The target was a peptidase C39-like domain-containing protein from Gammaproteobacteria, possibly just one domain of it. Its binding site comprised the N-terminal loop and a second loop with its flanking helices.

Target sequence: MPLKQAGECTCWAAAAAMMLSAKYGVPYTELSAADAAGTSYVTRVNAKIPGEQCENQGLPGDEVDAFAKAIGLAVNPINNPTLARWRQMLSKGPVWAGIALQDGNTKWFAHIIVVTSMSNTDGVNPDVTYADPSDGSFHTIMFDRLETVIENVPELWDSKTKLPTQFLYWP

The starting design was an 83-residue minibinder: DDDDDDEYKFYMALIAFIFIMALNALSPDYDEYREELEELFEELEEAFENGDHEEFEKVWKEFDQELAKLYREIRKEKKEKKQ

Folding the sequences together gives this model.
Amino acid sequence: MPLKQAGECTCWAAAAAMMLSAKYGVPYTELSAADAAGTSYVTRVNAKIPGEQCENQGLPGDEVDAFAKAIGLAVNPINNPTLARWRQMLSKGPVWAGIALQDGNTKWFAHIIVVTSMSNTDGVNPDVTYADPSDGSFHTIMFDRLETVIENVPELWDSKTKLPTQFLYWP
Amino acid sequence: DDDDDDEYKFYMALIAFIFIMALNALSPDYDEYREELEELFEELEEAFENGDHEEFEKVWKEFDQELAKLYREIRKEKKEKKQ
Repeated sequence: MPLKQAGECTCWAAAAAMMLSAKYGVPYTELSAADAAGTSYVTRVNAKIPGEQCENQGLPGDEVDAFAKAIGLAVNPINNPTLARWRQMLSKGPVWAGIALQDGNTKWFAHIIVVTSMSNTDGVNPDVTYADPSDGSFHTIMFDRLETVIENVPELWDSKTKLPTQFLYWP
Repeated sequence: DDDDDDEYKFYMALIAFIFIMALNALSPDYDEYREELEELFEELEEAFENGDHEEFEKVWKEFDQELAKLYREIRKEKKEKKQ
């Protein structure tokens, strides 16, 4: 079941809830997902955003690996997975995917979606279905459209910092 | 007003789904958690029917906190059953 994010910057908690719901077969909320990761994440998901954008409420890119470990998700180290790798990850359950979007102008922002399935075609451009915390809905797009938003992530990143982990999956 | 009611209808539907998928199938070992969550749900229903959104949000936070505690215990039990 798709879960709409409760806060402006809580897409990570909604995505984690959907990942945990799939693993354990019960509906998680943002709070119960954050609790599964630890007390600091509970504080973060409940943080206010007046005047500090996502700093206190969002999940920083450099904390994604620790967060994944805390809830038992595996990290895919390659930021441009092949179609075969996508099918391999999806064979174990949904896949958390980090993407980058523009908000109506040149400003980029980070977002997280949960990819749930991919159509069974022999082609190189299957349909991909994902749950989007921004609206709490499923969306189906062509794989090359998904790759575009995945490949936007370097637009957010300072050249002096390591690119964040984009993909989490169930081992 | 109607838009506000749609938000609370979503949360009521989510809670009902939680009961169907998780809480009604719990073993008796979790009866105290289930009973507490049922009492909070009744309070949520009353707040929703009365249009008392401030009370609804207060009780929803309590429900969510109790749910997190229950799920923590379920994860602990699943680890123990693998032995």

None of these binders was made or assayed; their structures and binding outcomes alike were computed.

At the start, the binder's first helix lay against target Met1, Val26 and Pro27, while its third helix ran along the target from Pro27 to Ala36. Each trial made replacements in the incumbent, meaning the best binder so far, and was judged against it.

Trial 1 was F10A+D64N+Y71L. Binder Phe10 had grazed target Met1 and Leu3, and Asp64 had hydrogen-bonded to target Thr29 and touched Leu31. Binder Tyr71 had rested on target Tyr28 and Ser32 and hydrogen-bonded to the Pro27 backbone. The variant's predicted affinity seemed far lower than the incumbent's. It could not be placed reliably on the target, and no single replacement could be blamed.

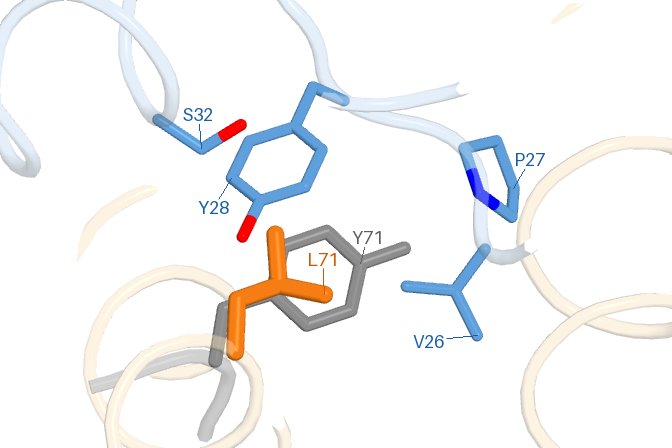
Y71L beside target Val26, Pro27, Tyr28 and Ser32, with the old side chain gray, the new one orange and target residues blue. Dashes in these pictures mark polar contacts in a single prediction; the text counts only contacts that most of the models share.

Trial 2, I74V, shortened a third-helix isoleucine that had no consistent target contact. The affinity prediction came back about flat, and the incumbent stayed. Val74 made no lasting contact either, but the binder shifted. Its Tyr8 and Ile15 engaged the target while Phe17 and Ile18 lost contacts, changes that may have offset each other.

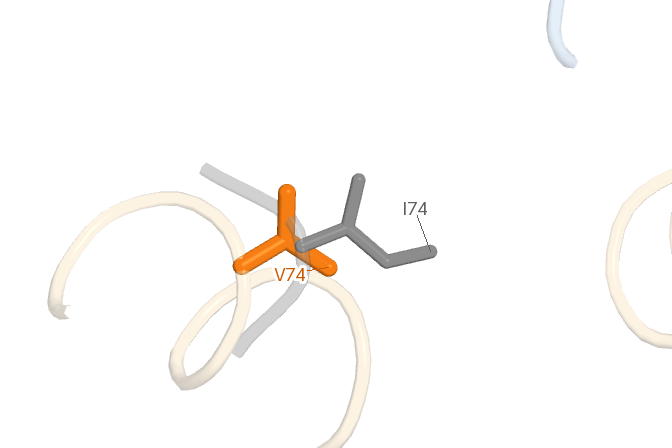
I74V, with no target residue near enough to draw.

Trial 3 considered I18V, at a first-helix isoleucine resting on target Pro27. Relative to the incumbent, computed affinity was greatly lowered, and no dependable binding arrangement emerged. Valine is just one carbon smaller, which suggested that the fit against the proline ring needed isoleucine's full reach.

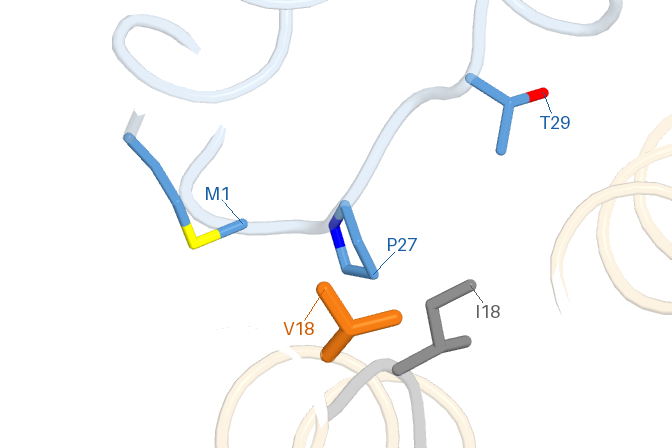
I18V with target Met1, Pro27 and Thr29.

Trial 4 was F10A+L14Q+F17Q, all in the first helix. Binder Phe10 and Leu14 had brushed target Met1 and Leu3, with Leu14 also skimming target Thr29, while Phe17 had lain against target Met1 and Pro27. After these replacements, predicted affinity was higher, and the variant became the incumbent.

Binder Gln14 now pressed against target Leu3 and hydrogen-bonded to the Lys4 backbone. Gln17 retained target Met1, and Ala10 had no regular partner. Binder Ile18 gained target Thr29, although Arg75 lost its salt bridge to target Asp35. An exposed loop offers backbone groups that glutamine's amide can bond to and leucine's side chain cannot. That plausibly helped, but L14Q was not tried alone.

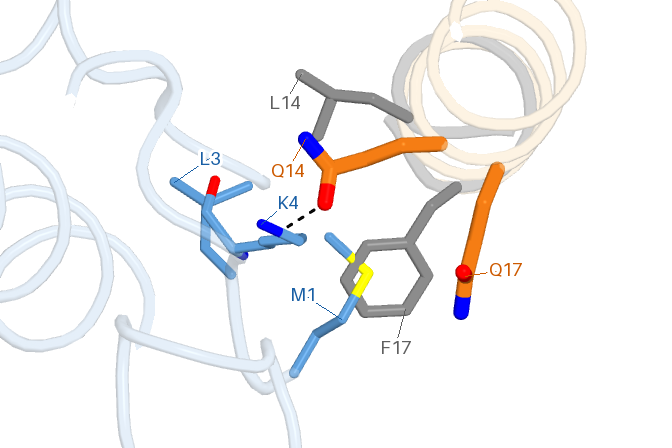
L14Q+F17Q near target Met1, Leu3 and Lys4, with the old binder laid onto the new pose.

Trial 5, M21Q, replaced a first-helix methionine touching target Met1 and Pro27. Following it, the binder was predicted to bind more strongly, and the replacement was carried forward. Gln21 stayed against target Pro27, binder Arg72 settled against target Asp35, and binder Gln17 left target Met1. A polar side chain may have suited a partly exposed position, but the contacts did not clearly explain the gain.

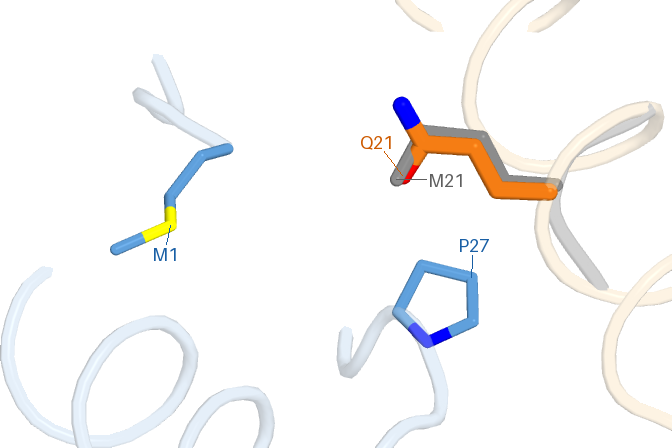
M21Q with target Met1 and Pro27.

Trial 6 was E7L+W60Y+Y71L. Binder Glu7 had formed a salt bridge with target Lys4, and Trp60 had touched target Thr29. Binder Tyr71 by now spanned target Val26, Pro27, Tyr28 and Ser32, keeping its backbone hydrogen bond. The prediction for this combination was a large impairment. Leu71 retained only target Val26 and Tyr28, while Leu7 met target Pro50 and Tyr60 met target Ile49. Those new partners lay outside the original site, suggesting that the binder had slipped after losing polar anchors.

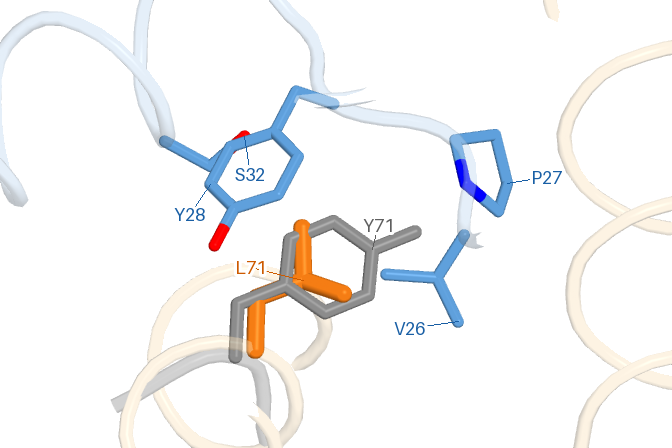
Y71L with target Val26, Pro27, Tyr28 and Ser32.

Trial 7, A22L, enlarged a first-helix alanine sitting against target Pro27. Compared with the incumbent's, the modelled affinity appeared much lower. Leu22 reached target Val26 as well as Pro27, but binder Ile18 lost target Thr29. The extra bulk probably propped the helix away from the loop, so a local gain cost a fit elsewhere.

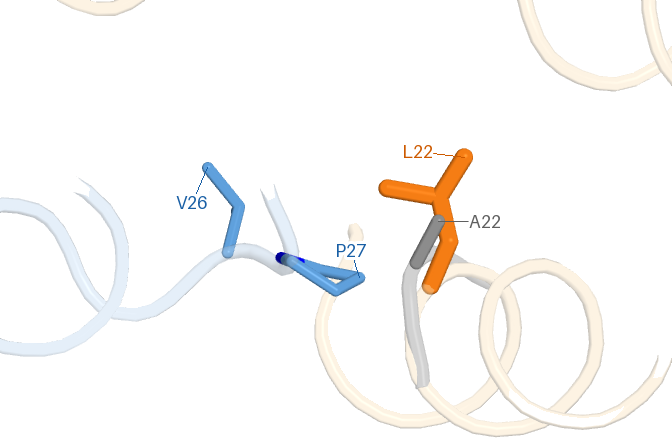
A22L with target Val26 and Pro27.

Trial 8 was Y71L alone, replacing the third-helix tyrosine that covered target Val26 through Tyr28 and Ser32. Predicted affinity went sharply down, and no credible complex formed in the model. Leucine is hydrophobic but has neither tyrosine's broad ring nor its hydroxyl, so it presumably could not reproduce the packing or the bond to the target's Pro27 backbone. This replacement might by itself have accounted for trials 1 and 6.

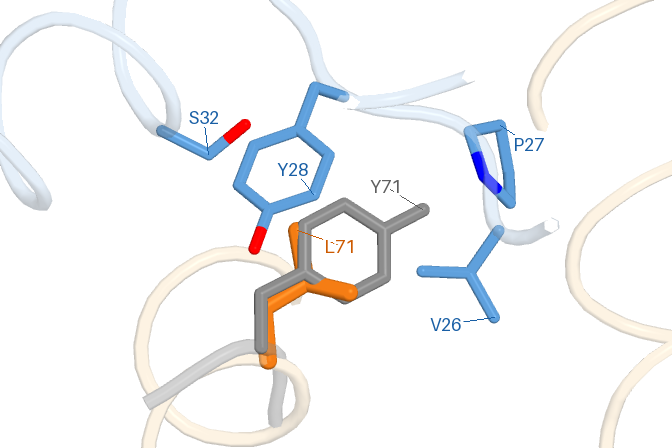
Y71L beside target Val26, Pro27, Tyr28 and Ser32.

Trial 9 considered Y11I+A68V+I74V. Binder Tyr11 had grazed target Ala6, Ile74 had grazed target Val26, and Ala68 had sat against target Ser32 and Asp35. Relative to the incumbent, expected affinity was greatly lowered, and the binder's placement became uncertain. A branched valine at position 68 could have crowded the target helix, although the other replacements may have contributed.

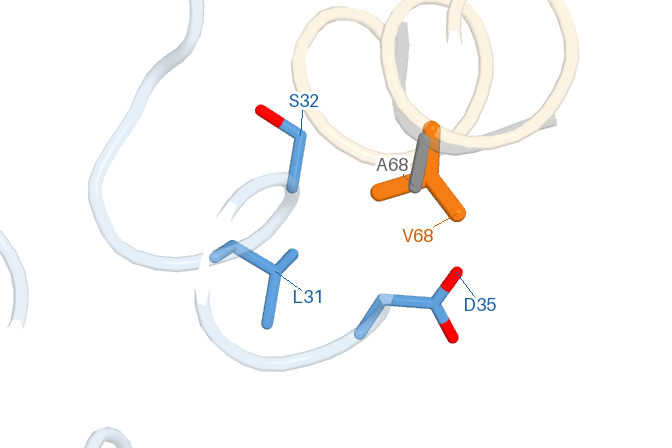
A68V with target Leu31, Ser32 and Asp35.

Trial 10 was Y11F+D64N+K78Y. Binder Tyr11 had brushed target Ala6, Asp64 had hydrogen-bonded to target Thr29 and touched Leu31, and Lys78 had leaned on target Tyr24. After the replacements, computed affinity was higher, making this the new incumbent.

Phe11 still only brushed target Ala6, and Asn64 kept both the hydrogen bond and the contact with target Leu31. Binder Tyr78 lay against target Lys23 as well as Tyr24. Trading a positive charge for an aromatic surface beside a lysine was a plausible benefit, though the credit could not be separated. The result also made D64N a less likely culprit in trial 1.

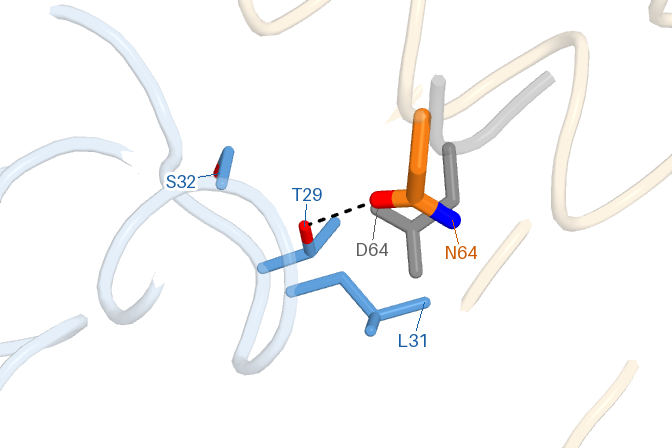
D64N with target Thr29, Leu31 and Ser32.

Trial 11, R75K, replaced a third-helix arginine that touched target Tyr24 and Ala36 and hydrogen-bonded to Tyr28. Following it, the binder was predicted to bind far more weakly, with no well-defined position on the target. Lysine preserved the charge, so arginine's reach and flat, hydrogen-bonding guanidinium group were probably what mattered.

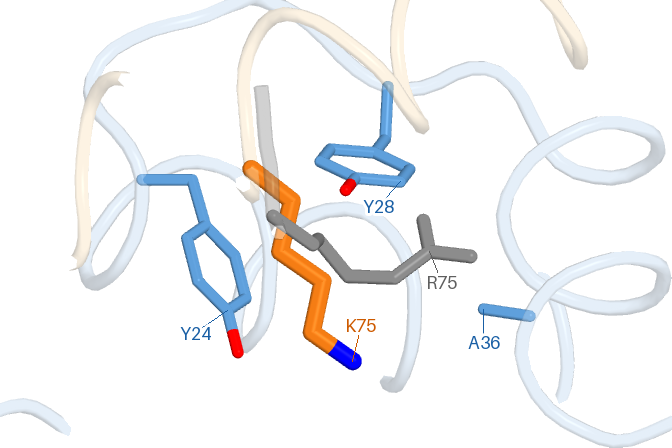
R75K near target Tyr24, Tyr28 and Ala36, with the variant laid onto the earlier design's pose.

Trial 12 was I18V+A25V+E36K. Binder Ile18 had rested on target Pro27 and Thr29, and Ala25 had skimmed target Gly25 and Val26. Glu36, in the binder's second helix, had no regular target partner. The computed verdict was a large impairment. Val18 merely grazed target Met1, and neither Val25 nor Lys36 held a contact. Given trial 3, the shortened residue 18 was the likeliest cause.

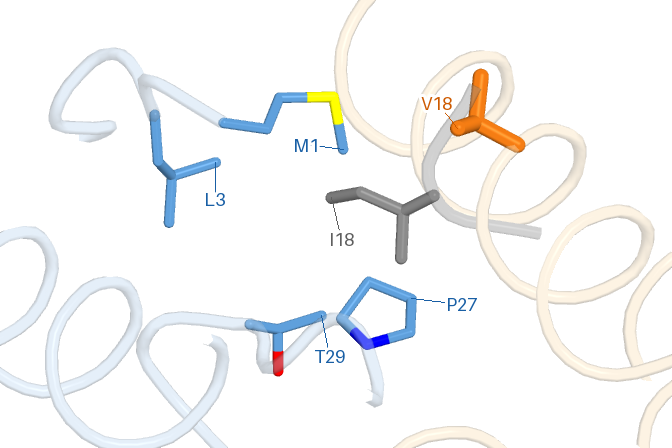
I18V with target Met1, Leu3, Pro27 and Thr29.

Trial 13 applied I18V alone, trimming the side chain that bridged target Pro27 and Thr29. Its predicted affinity seemed far below the incumbent's, and no reliable pose was found. The replacements accepted since trial 3 had apparently not relieved the dependence on this isoleucine.

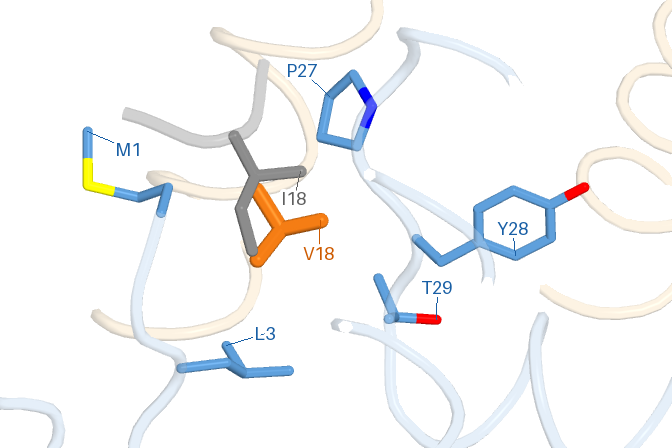
I18V with target Met1, Leu3, Pro27, Tyr28 and Thr29.

Trial 14 was I18V+Y71L+E77D. Binder Ile18 and Tyr71 had both held the target loop around Pro27, whereas Glu77 had no consistent contact. The affinity prediction dropped steeply, and the complex could not be modelled with confidence. Since I18V and Y71L had each been damaging alone, this said little about E77D.

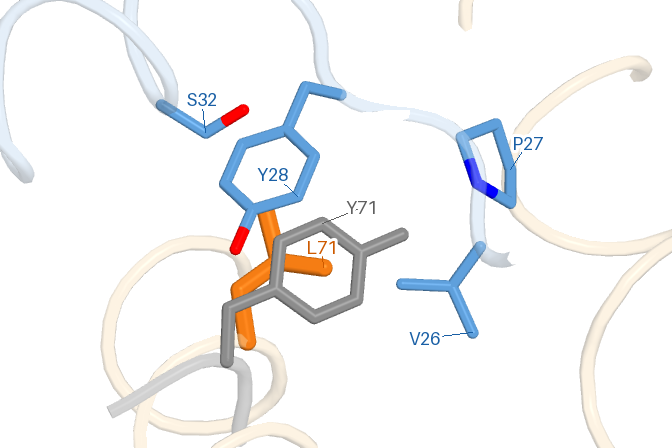
Y71L with target Val26, Pro27, Tyr28 and Ser32.

Trial 15 considered W60Y+Y71N+Y78H, all in the third helix. Binder Trp60 had touched target Thr29 and Leu31, Tyr71 had held the target's Pro27 loop and Ser32, and Tyr78 had covered target Lys23 and Tyr24. Relative to the incumbent, predicted affinity was lowered.

Tyr60 kept only target Leu31, and His78 only target Tyr24. Asn71 lost the backbone bond but touched target Tyr28 and hydrogen-bonded to Ser32. Smaller side chains probably cost packing, while the new bond may explain why the decline was milder than in variants carrying Leu71.

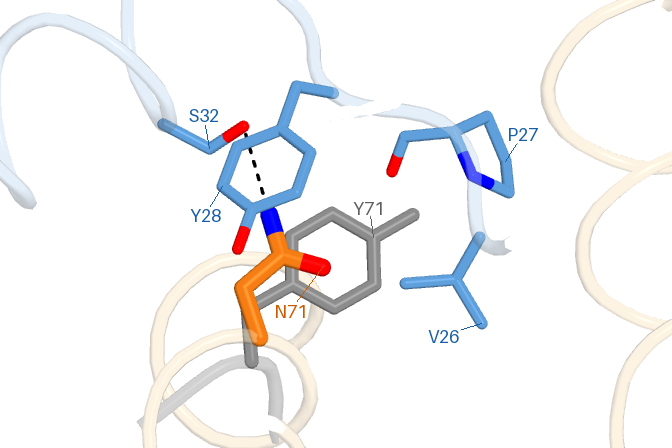
Y71N with target Val26, Pro27, Tyr28 and Ser32.

Trial 16 was Q14F+I18T+A22Y. Binder Gln14 had touched target Leu3 and Lys4, bonding to the latter's backbone. Ile18 had lain on target Pro27 and Thr29, and Ala22 on that same proline. After these replacements, expected affinity was much lower, and no convincing pose remained. Each was suspect: phenylalanine removed a hydrogen-bonding amide, threonine shortened a sensitive side chain, and tyrosine added bulk where leucine had already fared poorly.

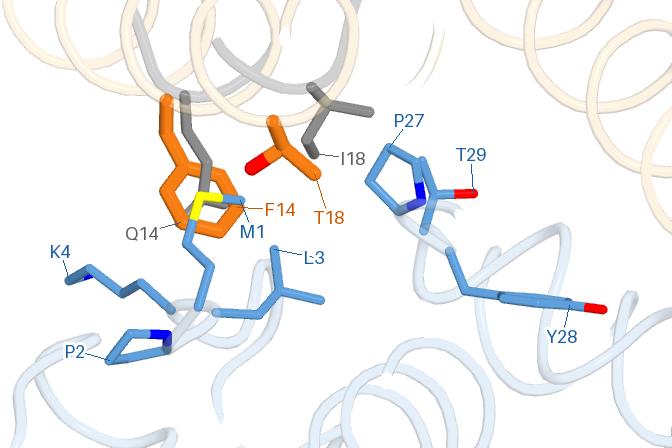
Q14F+I18T near target Met1 through Lys4 and Pro27 through Thr29, with the variant laid onto the earlier design's pose.

Trial 17 was I74V, at an isoleucine that now rested on target Val26. The prediction was a large impairment. Val74 only brushed target Tyr24 and Val26, and binder Gln17 lost target Met1. The same replacement had been roughly neutral in trial 2, when Ile74 lacked a partner, so its length seemingly mattered only once it had joined the interface.

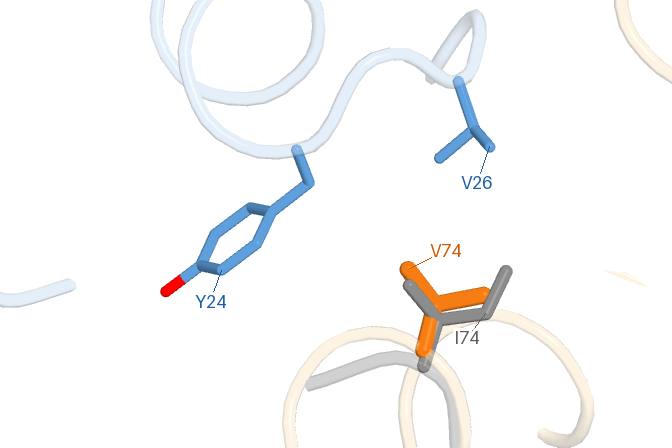
I74V with target Tyr24 and Val26.

The best design overall came from trial 10. It carried F10A+Y11F+L14Q+F17Q+M21Q+D64N+K78Y, had a confidently modelled interface, and was predicted to bind far better than the starting design.

Its sequence was: DDDDDDEYKAFMAQIAQIFIQALNALSPDYDEYREELEELFEELEEAFENGDHEEFEKVWKEFNQELAKLYREIRKEYKEKKQ

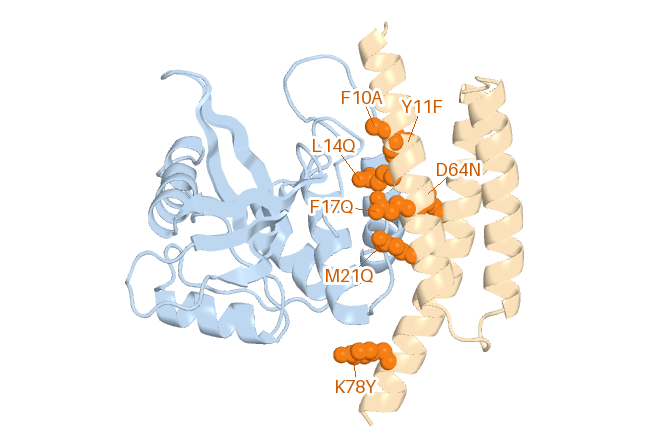
The whole final complex, with the target pale blue, the binder pale orange and side chains that differ from the start shown as orange spheres.

The predictions favored a binder that held the target's Pro27 loop with two helices. The clearest preferences were isoleucine at binder position 18 against target Pro27 and Thr29, a small alanine at 22, and tyrosine at 71 to cover the loop and bond to its backbone. Arginine at 75 suited target Tyr28, and isoleucine at 74 mattered once it reached target Val26.

Toward the target's N-terminus, the predictions favored glutamine at binder position 21 and, on combined evidence only, at 14 and 17. Similarly shared evidence supported tryptophan at 60, a hydrogen-bonding side chain at 64 for target Thr29, alanine at 68, and tyrosine at 78 against target Lys23 and Tyr24. They disfavored bulk at 22, leucine at 71, lysine at 75, and trimming an engaged isoleucine to valine, however conservative that replacement looked.